This site on acylphosphatase asks a binder to handle two kinds of chemistry side by side. A helix presents a tyrosine and a tryptophan, whose rings invite nonpolar cover, among charged side chains that need water or polar partners. Nearby loops add carboxylates and backbone groups available for hydrogen bonding.

All the structures and outcomes here are computed predictions, and none has been tested by experiment.

Target sequence: MSPHYIGTMADAADHDAGQDVRLRARVEGVVQAVGFRYWTVRKAEELSLTGTVRNEDDGTVAVVVEGPQSVVLEFRRWLGSDDAPGRVDHVEESVSPATGEFSSFDVVY

Starting design, an 85-residue minibinder: FSEEEERKAREIEKLKKGYPKIAFENILKYKDPEILRIIELPTPLGTLLFIIVEKDGKSYYTFIDVSDLPEKERNLLMKIIKKYQ

This is the structural model for those sequences.
């Protein structure tokens, strides 16, 4: 009896390929008044992600994105990269299944 | 985004590759900052400035979202920009 014969690895990968996730991120650092919201909108639109970005009263930026897991991961790498504006010192994040509630990526206030 | 906004955004992305990034707050601490280039990017969120500045013989870039600035910092920025022109 061979578990390899079931083809589970290839079939399982195909089943997971289109599953959307939600990333919720609280971005800490020098991230307000530095164009962070603008460039976040542009990156999300480049990657065809939906969600929101918001300045918080405590000086952080709250980001929610939804989309395919691999694309959301690419977005997350950008948030922590030197290409993102300002200076990102820490990102507090969680990942959950996408809700599908967003039709675009927008700044909220 | 408009065609003009897209053209400016592409120009900015190209220019910033030539310079390290500097925090905007550090620019306000300069006695007499040397601004080498300003690009104004009007966006739906307000005016975004891309600035190339010289400090201690080195050049850096920064972004400033004018709509997000407290009034004191905005006024200081405007004085600096006026001197550039």
């Amino acid at each position: 009896m061979s578990p390899h014969y079931i083809g589970t690895m290839a079939d399982a990968a195909d089943h997971d390929a289109g599953q959307d996730v939600r990333l919720r991120a609280r971005v800490e650092g020098v991230v307000q008044a530095v164009g962070f919201r603008y460039w976040t909108v542009r990156k999300a639109e480049e990657l065809s992600l939906t969600g929101t970005v918001r300045n918080e009263d405590d000086g952080t930026v709250a980001v929610v994105v939804e989309g395919p897991q691999s694309v959301v991961l690419e977005f997350r790498r950008w948030l922590g990269s030197d290409d993102a504006p300002g200076r990102v010192d820490h990102v507090e994040e969680s990942v959950s299944p996408a809700t599908g509630e967003f039709s675009s990526f927008d700044v909220v206030y | 985004f408009s065609e003009e906004e897209e053209r400016k955004a592409r120009e900015i992305e190209k220019l910033k590759k030539g310079y390290p990034k500097i925090a905007f707050e550090n620019i306000l601490k300069y006695k007499d900052p040397e601004i080498l280039r300003i690009i104004e990017l009007p966006t739906p969120l307000g005016t975004l400035l891309f600035i190339i500045v010289e400090k201690d013989g080195k050049s850096y870039y920064t972004f400033i979202d004018v709509s997000d600035l407290p009034e004191k910092e905005r006024n200081l920025l405007m004085k600096i920009i006026k001197k550039y022109q």

The binder meets the target with its first helix, three strands and several loops. Each mutant is made from the best design so far, called the parent, and is ranked against it.

## Mutant 1: position 41

Alanine goes in place of Leu41, which reaches from the binder's first strand to target Tyr38. The mutant ranks far lower. Ala41 has no lasting contact with the target, and binder Glu5 loses its hold on Tyr38 too. The leucine probably supports the ring in a position that other residues depend on.

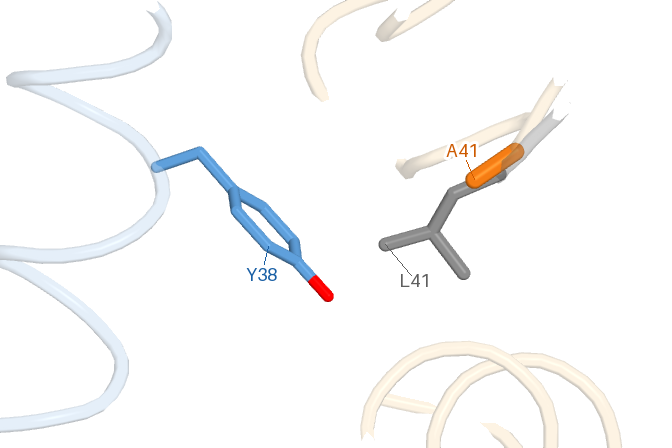
Alanine in place of Leu41 beside target Tyr38, with the old side chain gray, the new one orange and the target blue. Each close-up shows one of several predicted models, with close polar atoms joined by dashes; the discussion ignores those that don't recur across predictions.

## Mutant 2: positions 13 and 43

This mutant has leucine in place of Glu13 and isoleucine in place of Thr43, residues that rest against target Trp39 and Tyr38 respectively. It ranks far below the parent. The binder cannot be placed reliably, so there are no contacts to show which mutation is responsible.

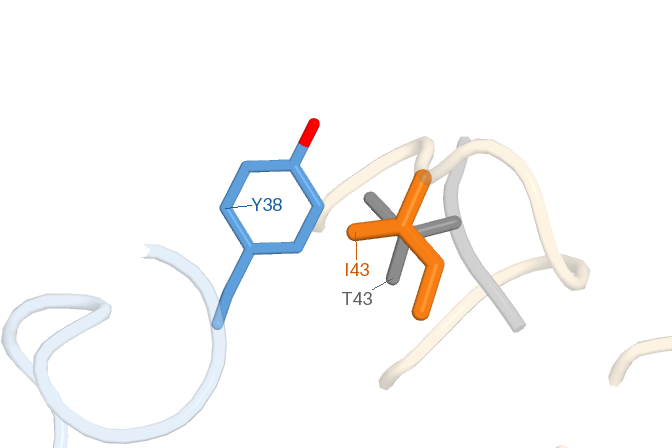
Isoleucine in place of Thr43, with target Tyr38.

## Mutant 3: positions 48 and 65

Methionine goes in place of Leu48, which touches target Tyr38 and Trp39, and isoleucine in place of Asp65, which forms a backbone hydrogen bond with target Ala33 and a salt bridge with Arg37. The pair ranks lower. Met48 still reaches both rings and Ile65 keeps the backbone bond, but the salt bridge disappears, as do binder Asp68's hydrogen bonds. Those polar losses may matter, though the methionine could also be at fault.

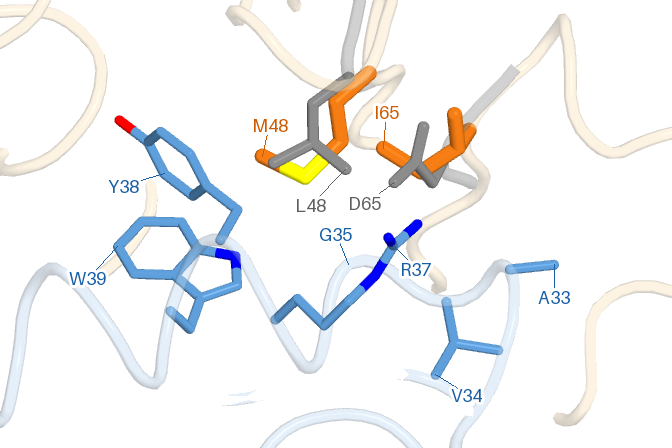
Isoleucine in place of Asp65 and methionine in place of Leu48, with target Ala33, Arg37, Tyr38 and Trp39.

## Mutant 4: positions 45 and 65

Here we have lysine in place of Leu45, a loop residue lying against target Arg37, Tyr38 and Val107, and threonine in place of Asp65, that arginine's salt-bridge partner. The ranking falls steeply, and no trustworthy binding arrangement emerges. Adding a positive charge near an arginine while removing a negative one is a plausible cause.

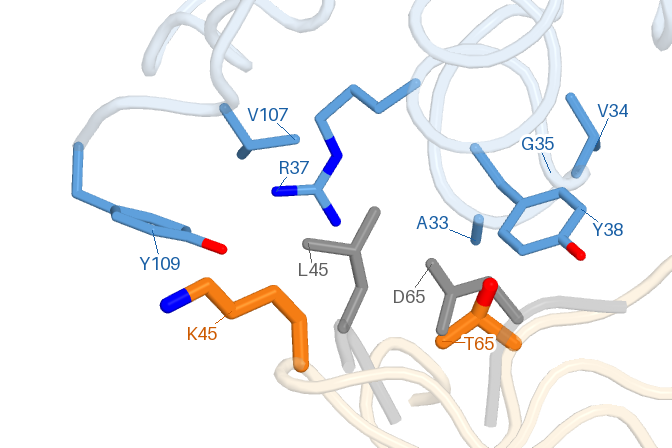
Threonine in place of Asp65 and lysine in place of Leu45, with target Ala33, Arg37, Tyr38 and Val107.

## Mutant 5: position 1

Histidine goes in place of Phe1, which leans on target Tyr38, Arg42 and Glu45. This mutant ranks higher and becomes the parent. His1 exchanges that packing for a hydrogen bond to Glu45, suggesting that a polar ring suits this charged end of the helix better.

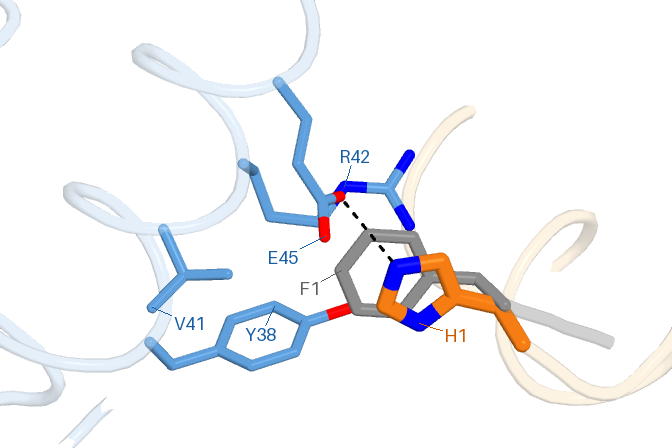
Histidine in place of Phe1, with target Tyr38, Arg42 and Glu45.

## Mutant 6: positions 13 and 48

The mutations are aspartate in place of Glu13, which touches target Trp39, and threonine in place of Leu48, which in this parent meets target Gly35, Tyr38 and Trp39. Together they rank much lower. Asp13 retains its contact, but Thr48 leaves both rings and only grazes Gly35, and binder Lys21 and Asp65 lose their salt bridges. The short, polar threonine is the likelier cause, although it is not tested alone.

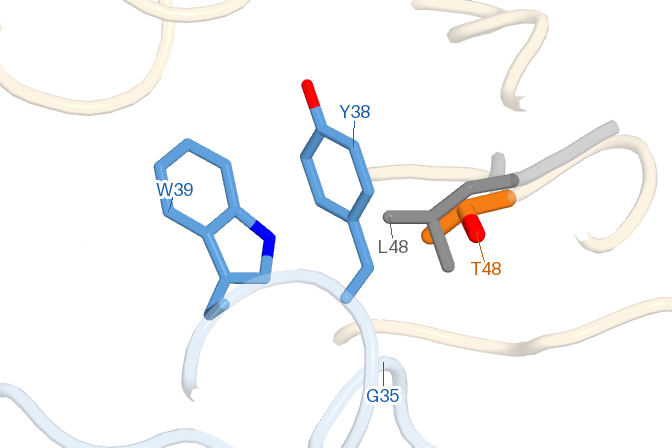
Threonine in place of Leu48, with target Gly35, Tyr38 and Trp39.

## Mutant 7: positions 45 and 68

Isoleucine goes in place of Leu45, beside target Arg37, Tyr38 and Val107, and tryptophan in place of Asp68, which touches target Ala33, pairs with Arg37 and hydrogen-bonds to Asn55. The result ranks lower. Ile45 keeps the same neighbors, while Trp68 lies against Ala33 and Arg37 without the polar bonds. Bulk seems a poor substitute for the carboxylate, though the isoleucine may contribute.

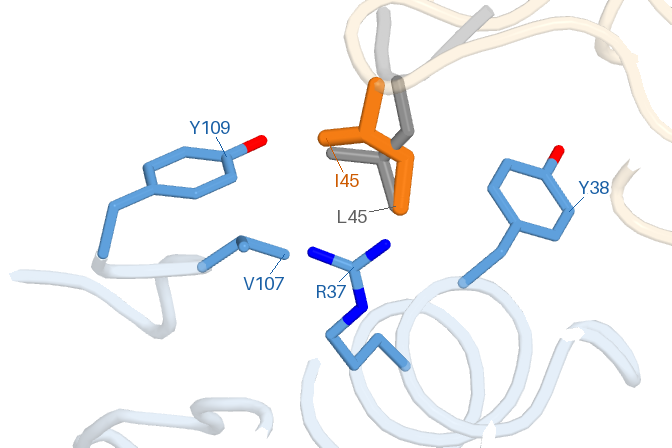
Isoleucine in place of Leu45, with target Arg37, Tyr38 and Val107.

## Mutant 8: positions 21 and 45

Binder Lys21 hydrogen-bonds to the target backbone at Asp82, Ala84 and Gly86 and forms a salt bridge with Asp82. Arginine takes its place, with phenylalanine in place of Leu45, next to target Arg37, Tyr38 and Val107. This ranks far lower. Arg21 preserves the backbone bonds but loses the salt bridge and packing with Asp82, while Phe45 retains the leucine's partners. Lysine may fit the loop more closely, but the contacts hardly account for so large a drop.

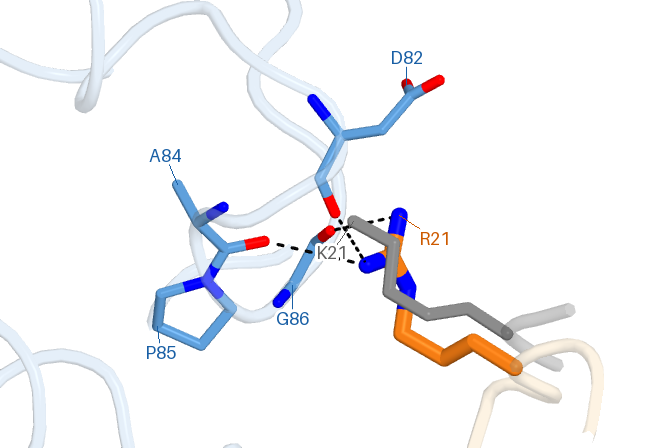
Arginine in place of Lys21, with target Asp82, Ala84, Pro85 and Gly86.

## Mutant 9: positions 45 and 64

Next comes valine in place of Leu45, again at target Arg37, Tyr38 and Val107, with tyrosine in place of Ile64, which only brushes target Ala33. The mutant ranks below the parent. Tyr64 remains marginal, and Val45 reaches only Val107. Valine is probably too short to span this patch, though an effect of the tyrosine cannot be excluded.

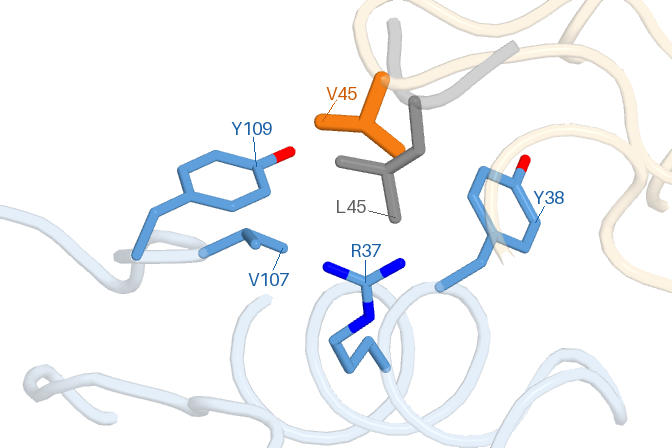
Valine in place of Leu45, with target Arg37, Tyr38 and Val107.

## Mutant 10: positions 64 and 65

Leucine goes in place of Ile64, at the fringe of target Ala33, and alanine in place of Asp65, which bonds to target Ala33 and Arg37. The ranking is essentially unchanged. Ala65 gives up the salt bridge but keeps the packing and backbone bond with Ala33. The charge at 65 thus looks dispensable here, which argues against its loss alone explaining mutants 3 and 4.

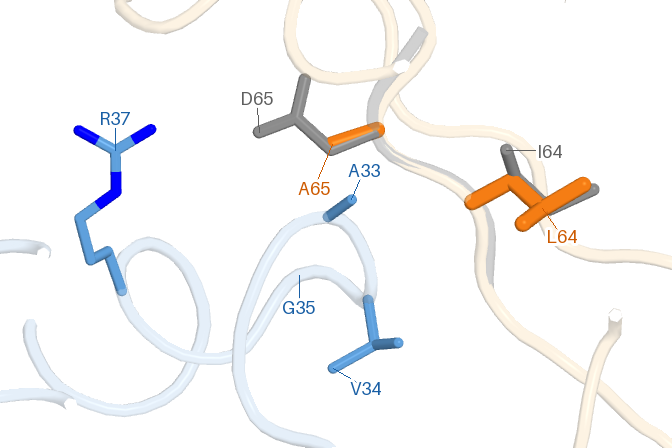
Alanine in place of Asp65 and leucine in place of Ile64, with target Ala33 and Arg37.

## Mutant 11: position 37

Lysine goes in place of the binder's own Arg37, a strand residue with no persistent target contact. It ranks about level with the parent and is not kept. Lys37 also stays off the interface, and new contacts from binder Phe24 to target Ala33 and Val34 bring no evident benefit.

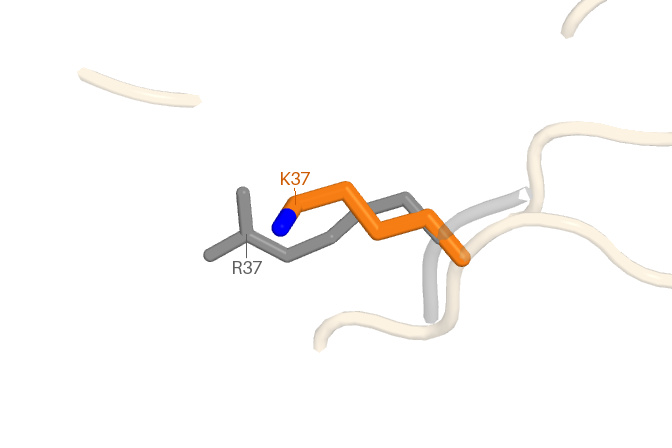
Lysine in place of binder Arg37, with no target residue near enough to show.

## Mutant 12: positions 5 and 48

This one has tryptophan in place of Glu5, which hydrogen-bonds to target Tyr38, and isoleucine in place of Leu48, against target Gly35, Tyr38 and Trp39. It ranks much lower. Trp5 touches target Tyr38 and Arg42 without that bond, and Ile48 retains only Tyr38. Binder Ile12 and Glu13 also leave Trp39, and His1 loses its hydrogen bond. Either the added bulk or the altered branching could be unseating the binder's helix.

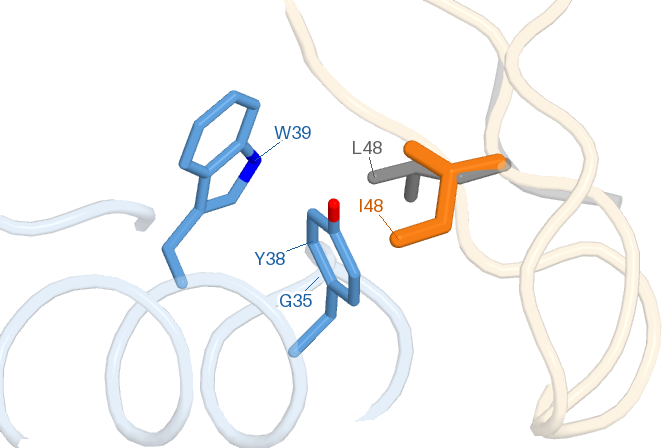
Isoleucine in place of Leu48, with target Gly35, Tyr38 and Trp39.

## Mutant 13: position 6

Tryptophan goes in place of Glu6, which forms a salt bridge with target Arg42. The mutant ranks lower. Trp6 finds no stable partner on the target, so the likely cost is an ion pair lost with nothing in return.

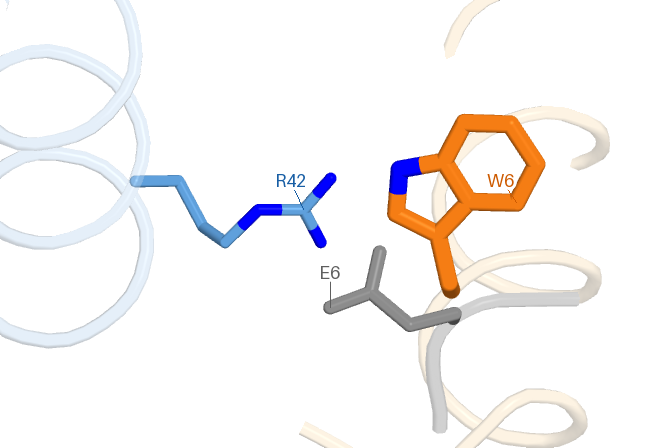
Tryptophan in place of Glu6, with target Arg42.

## Mutant 14: positions 45 and 68

Tyrosine goes in place of Leu45, the neighbor of target Arg37, Tyr38 and Val107, and asparagine in place of Asp68, the partner of target Arg37 and Asn55. The ranking scarcely moves, and the parent stays. Tyr45 lies across target Tyr38, Val41 and Val107, while Asn68 makes only glancing contact. Both mutations may be tolerated, or one may offset the other.

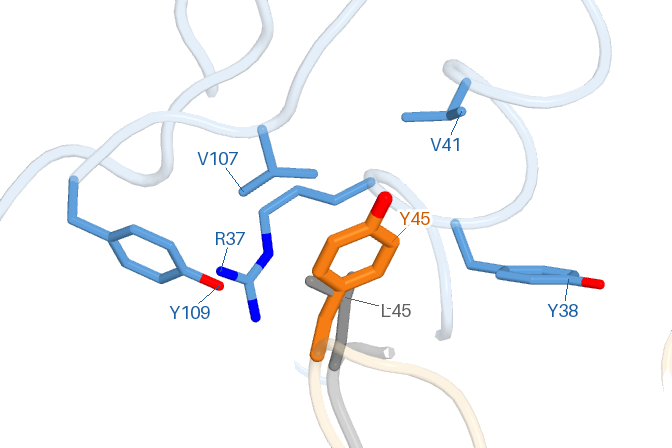
Tyrosine in place of Leu45, with target Arg37, Tyr38, Val41 and Val107.

## Mutant 15: positions 9 and 32

Valine goes in place of Ala9, which faces target Trp39 from the first helix, and glycine in place of Asp32, a loop residue off the interface. The pair ranks higher, and both are carried forward. Val9 reaches target Arg42 as well as Trp39, although binder Ile12 and Glu13 leave that ring and Lys16 loses its backbone bond to target Asp83. Valine may fill the space better, but Gly32, still out of contact, could help through the fold.

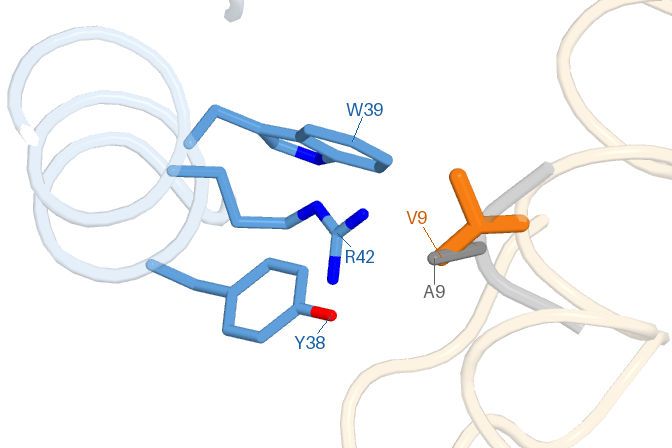
Valine in place of Ala9, with target Tyr38, Trp39 and Arg42.

## Mutant 16: positions 28 and 33

Here serine goes in place of Leu28 and tyrosine in place of Pro33, binder loop residues with no regular target contact. The mutant ranks above the parent and replaces it. Neither new residue engages the target, though binder Lys21 now also touches target Pro85. An altered loop conformation is possible, but the contacts do not explain the gain.

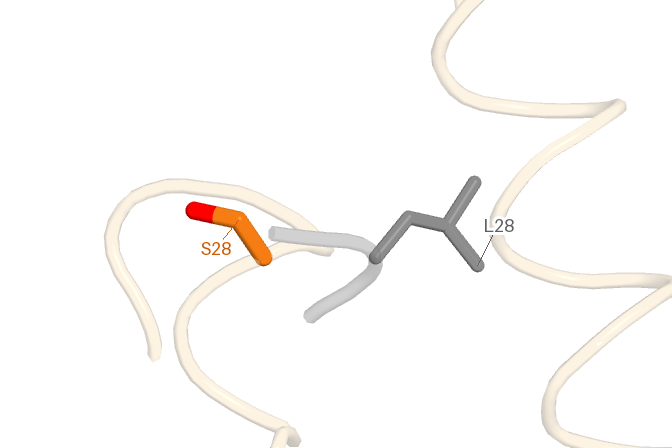
Serine in place of Leu28, with no target residue close enough to draw.

## Mutant 17: positions 16 and 63

Methionine goes in place of Lys16, now paired with target Asp83, and threonine in place of Phe63, which sits against target Trp39. This ranks lower. Met16 moves onto Trp39, while Thr63 hydrogen-bonds to the backbone of target Val34 and binder Val9 slips off the tryptophan. The new contacts apparently fail to repay the lost salt bridge and aromatic packing, whose separate costs are unknown.

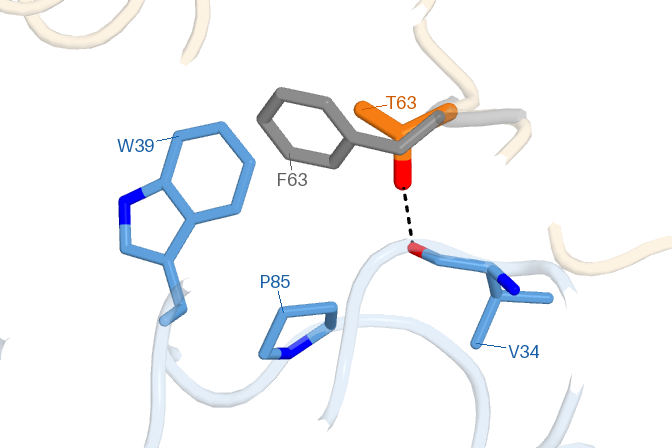
Threonine in place of Phe63, with target Val34, Trp39 and Pro85.

## Mutant 18: position 25

Serine goes in place of Glu25, a loop residue that skims target Val30 and Arg87. Mutant and parent rank about equally, so the parent is retained. Ser25 settles against Val30, a contact that seems too peripheral to matter.

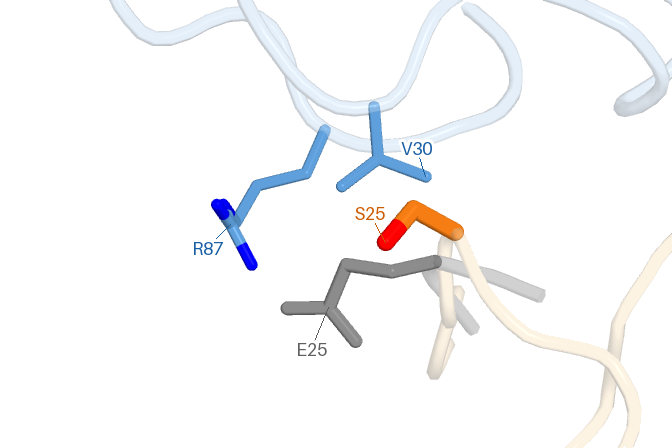
Serine in place of Glu25, with target Val30 and Arg87.

## The resulting design

The best design is mutant 16, which carries His1, Val9, Ser28, Gly32 and Tyr33. It ranks far higher than the start, and its interface is predicted with confidence.

Final sequence: HSEEEERKVREIEKLKKGYPKIAFENISKYKGYEILRIIELPTPLGTLLFIIVEKDGKSYYTFIDVSDLPEKERNLLMKIIKKYQ

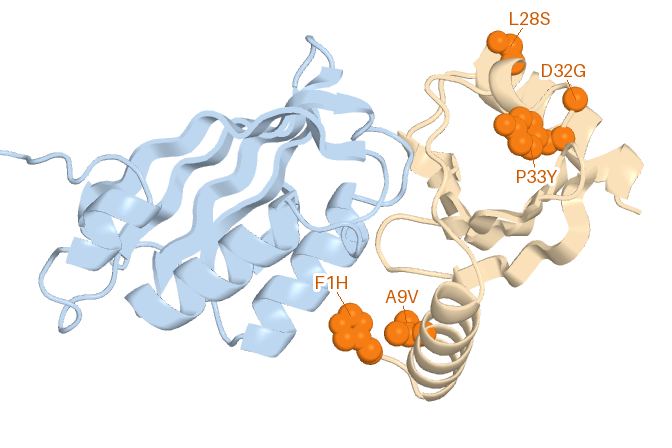
The final complex, with the target pale blue, the binder pale orange and the side chains that differ from the start as orange spheres.

## What this target wants

The predictions favor well-fitted cover for target Tyr38 and Trp39, supplied by binder Val9, Leu41, Thr43, Leu45, Leu48 and Phe63. Leucine at 41 has the most direct support. Every mutant that replaces Leu48 ranks lower, though each has a second mutation. At 45, only tyrosine, paired with Asn68, keeps pace with leucine.

Around the rings, the predictions favor polar partners: histidine at binder position 1 for target Glu45, a carboxylate at 6 for target Arg42, and probably lysines at 16 and 21 for the target loop from Asp82 to Gly86. Binder position 65 bonds to target Ala33 through its backbone, and the charges at 65 and 68 can each be lost in some combinations without evident penalty. Binder loops outside the interface are also worth varying.

The changes to avoid, on these predictions, are shortening the nonpolar side chains around the rings, exchanging interface carboxylates for tryptophan and, more tentatively, placing positive charge beside target Arg37.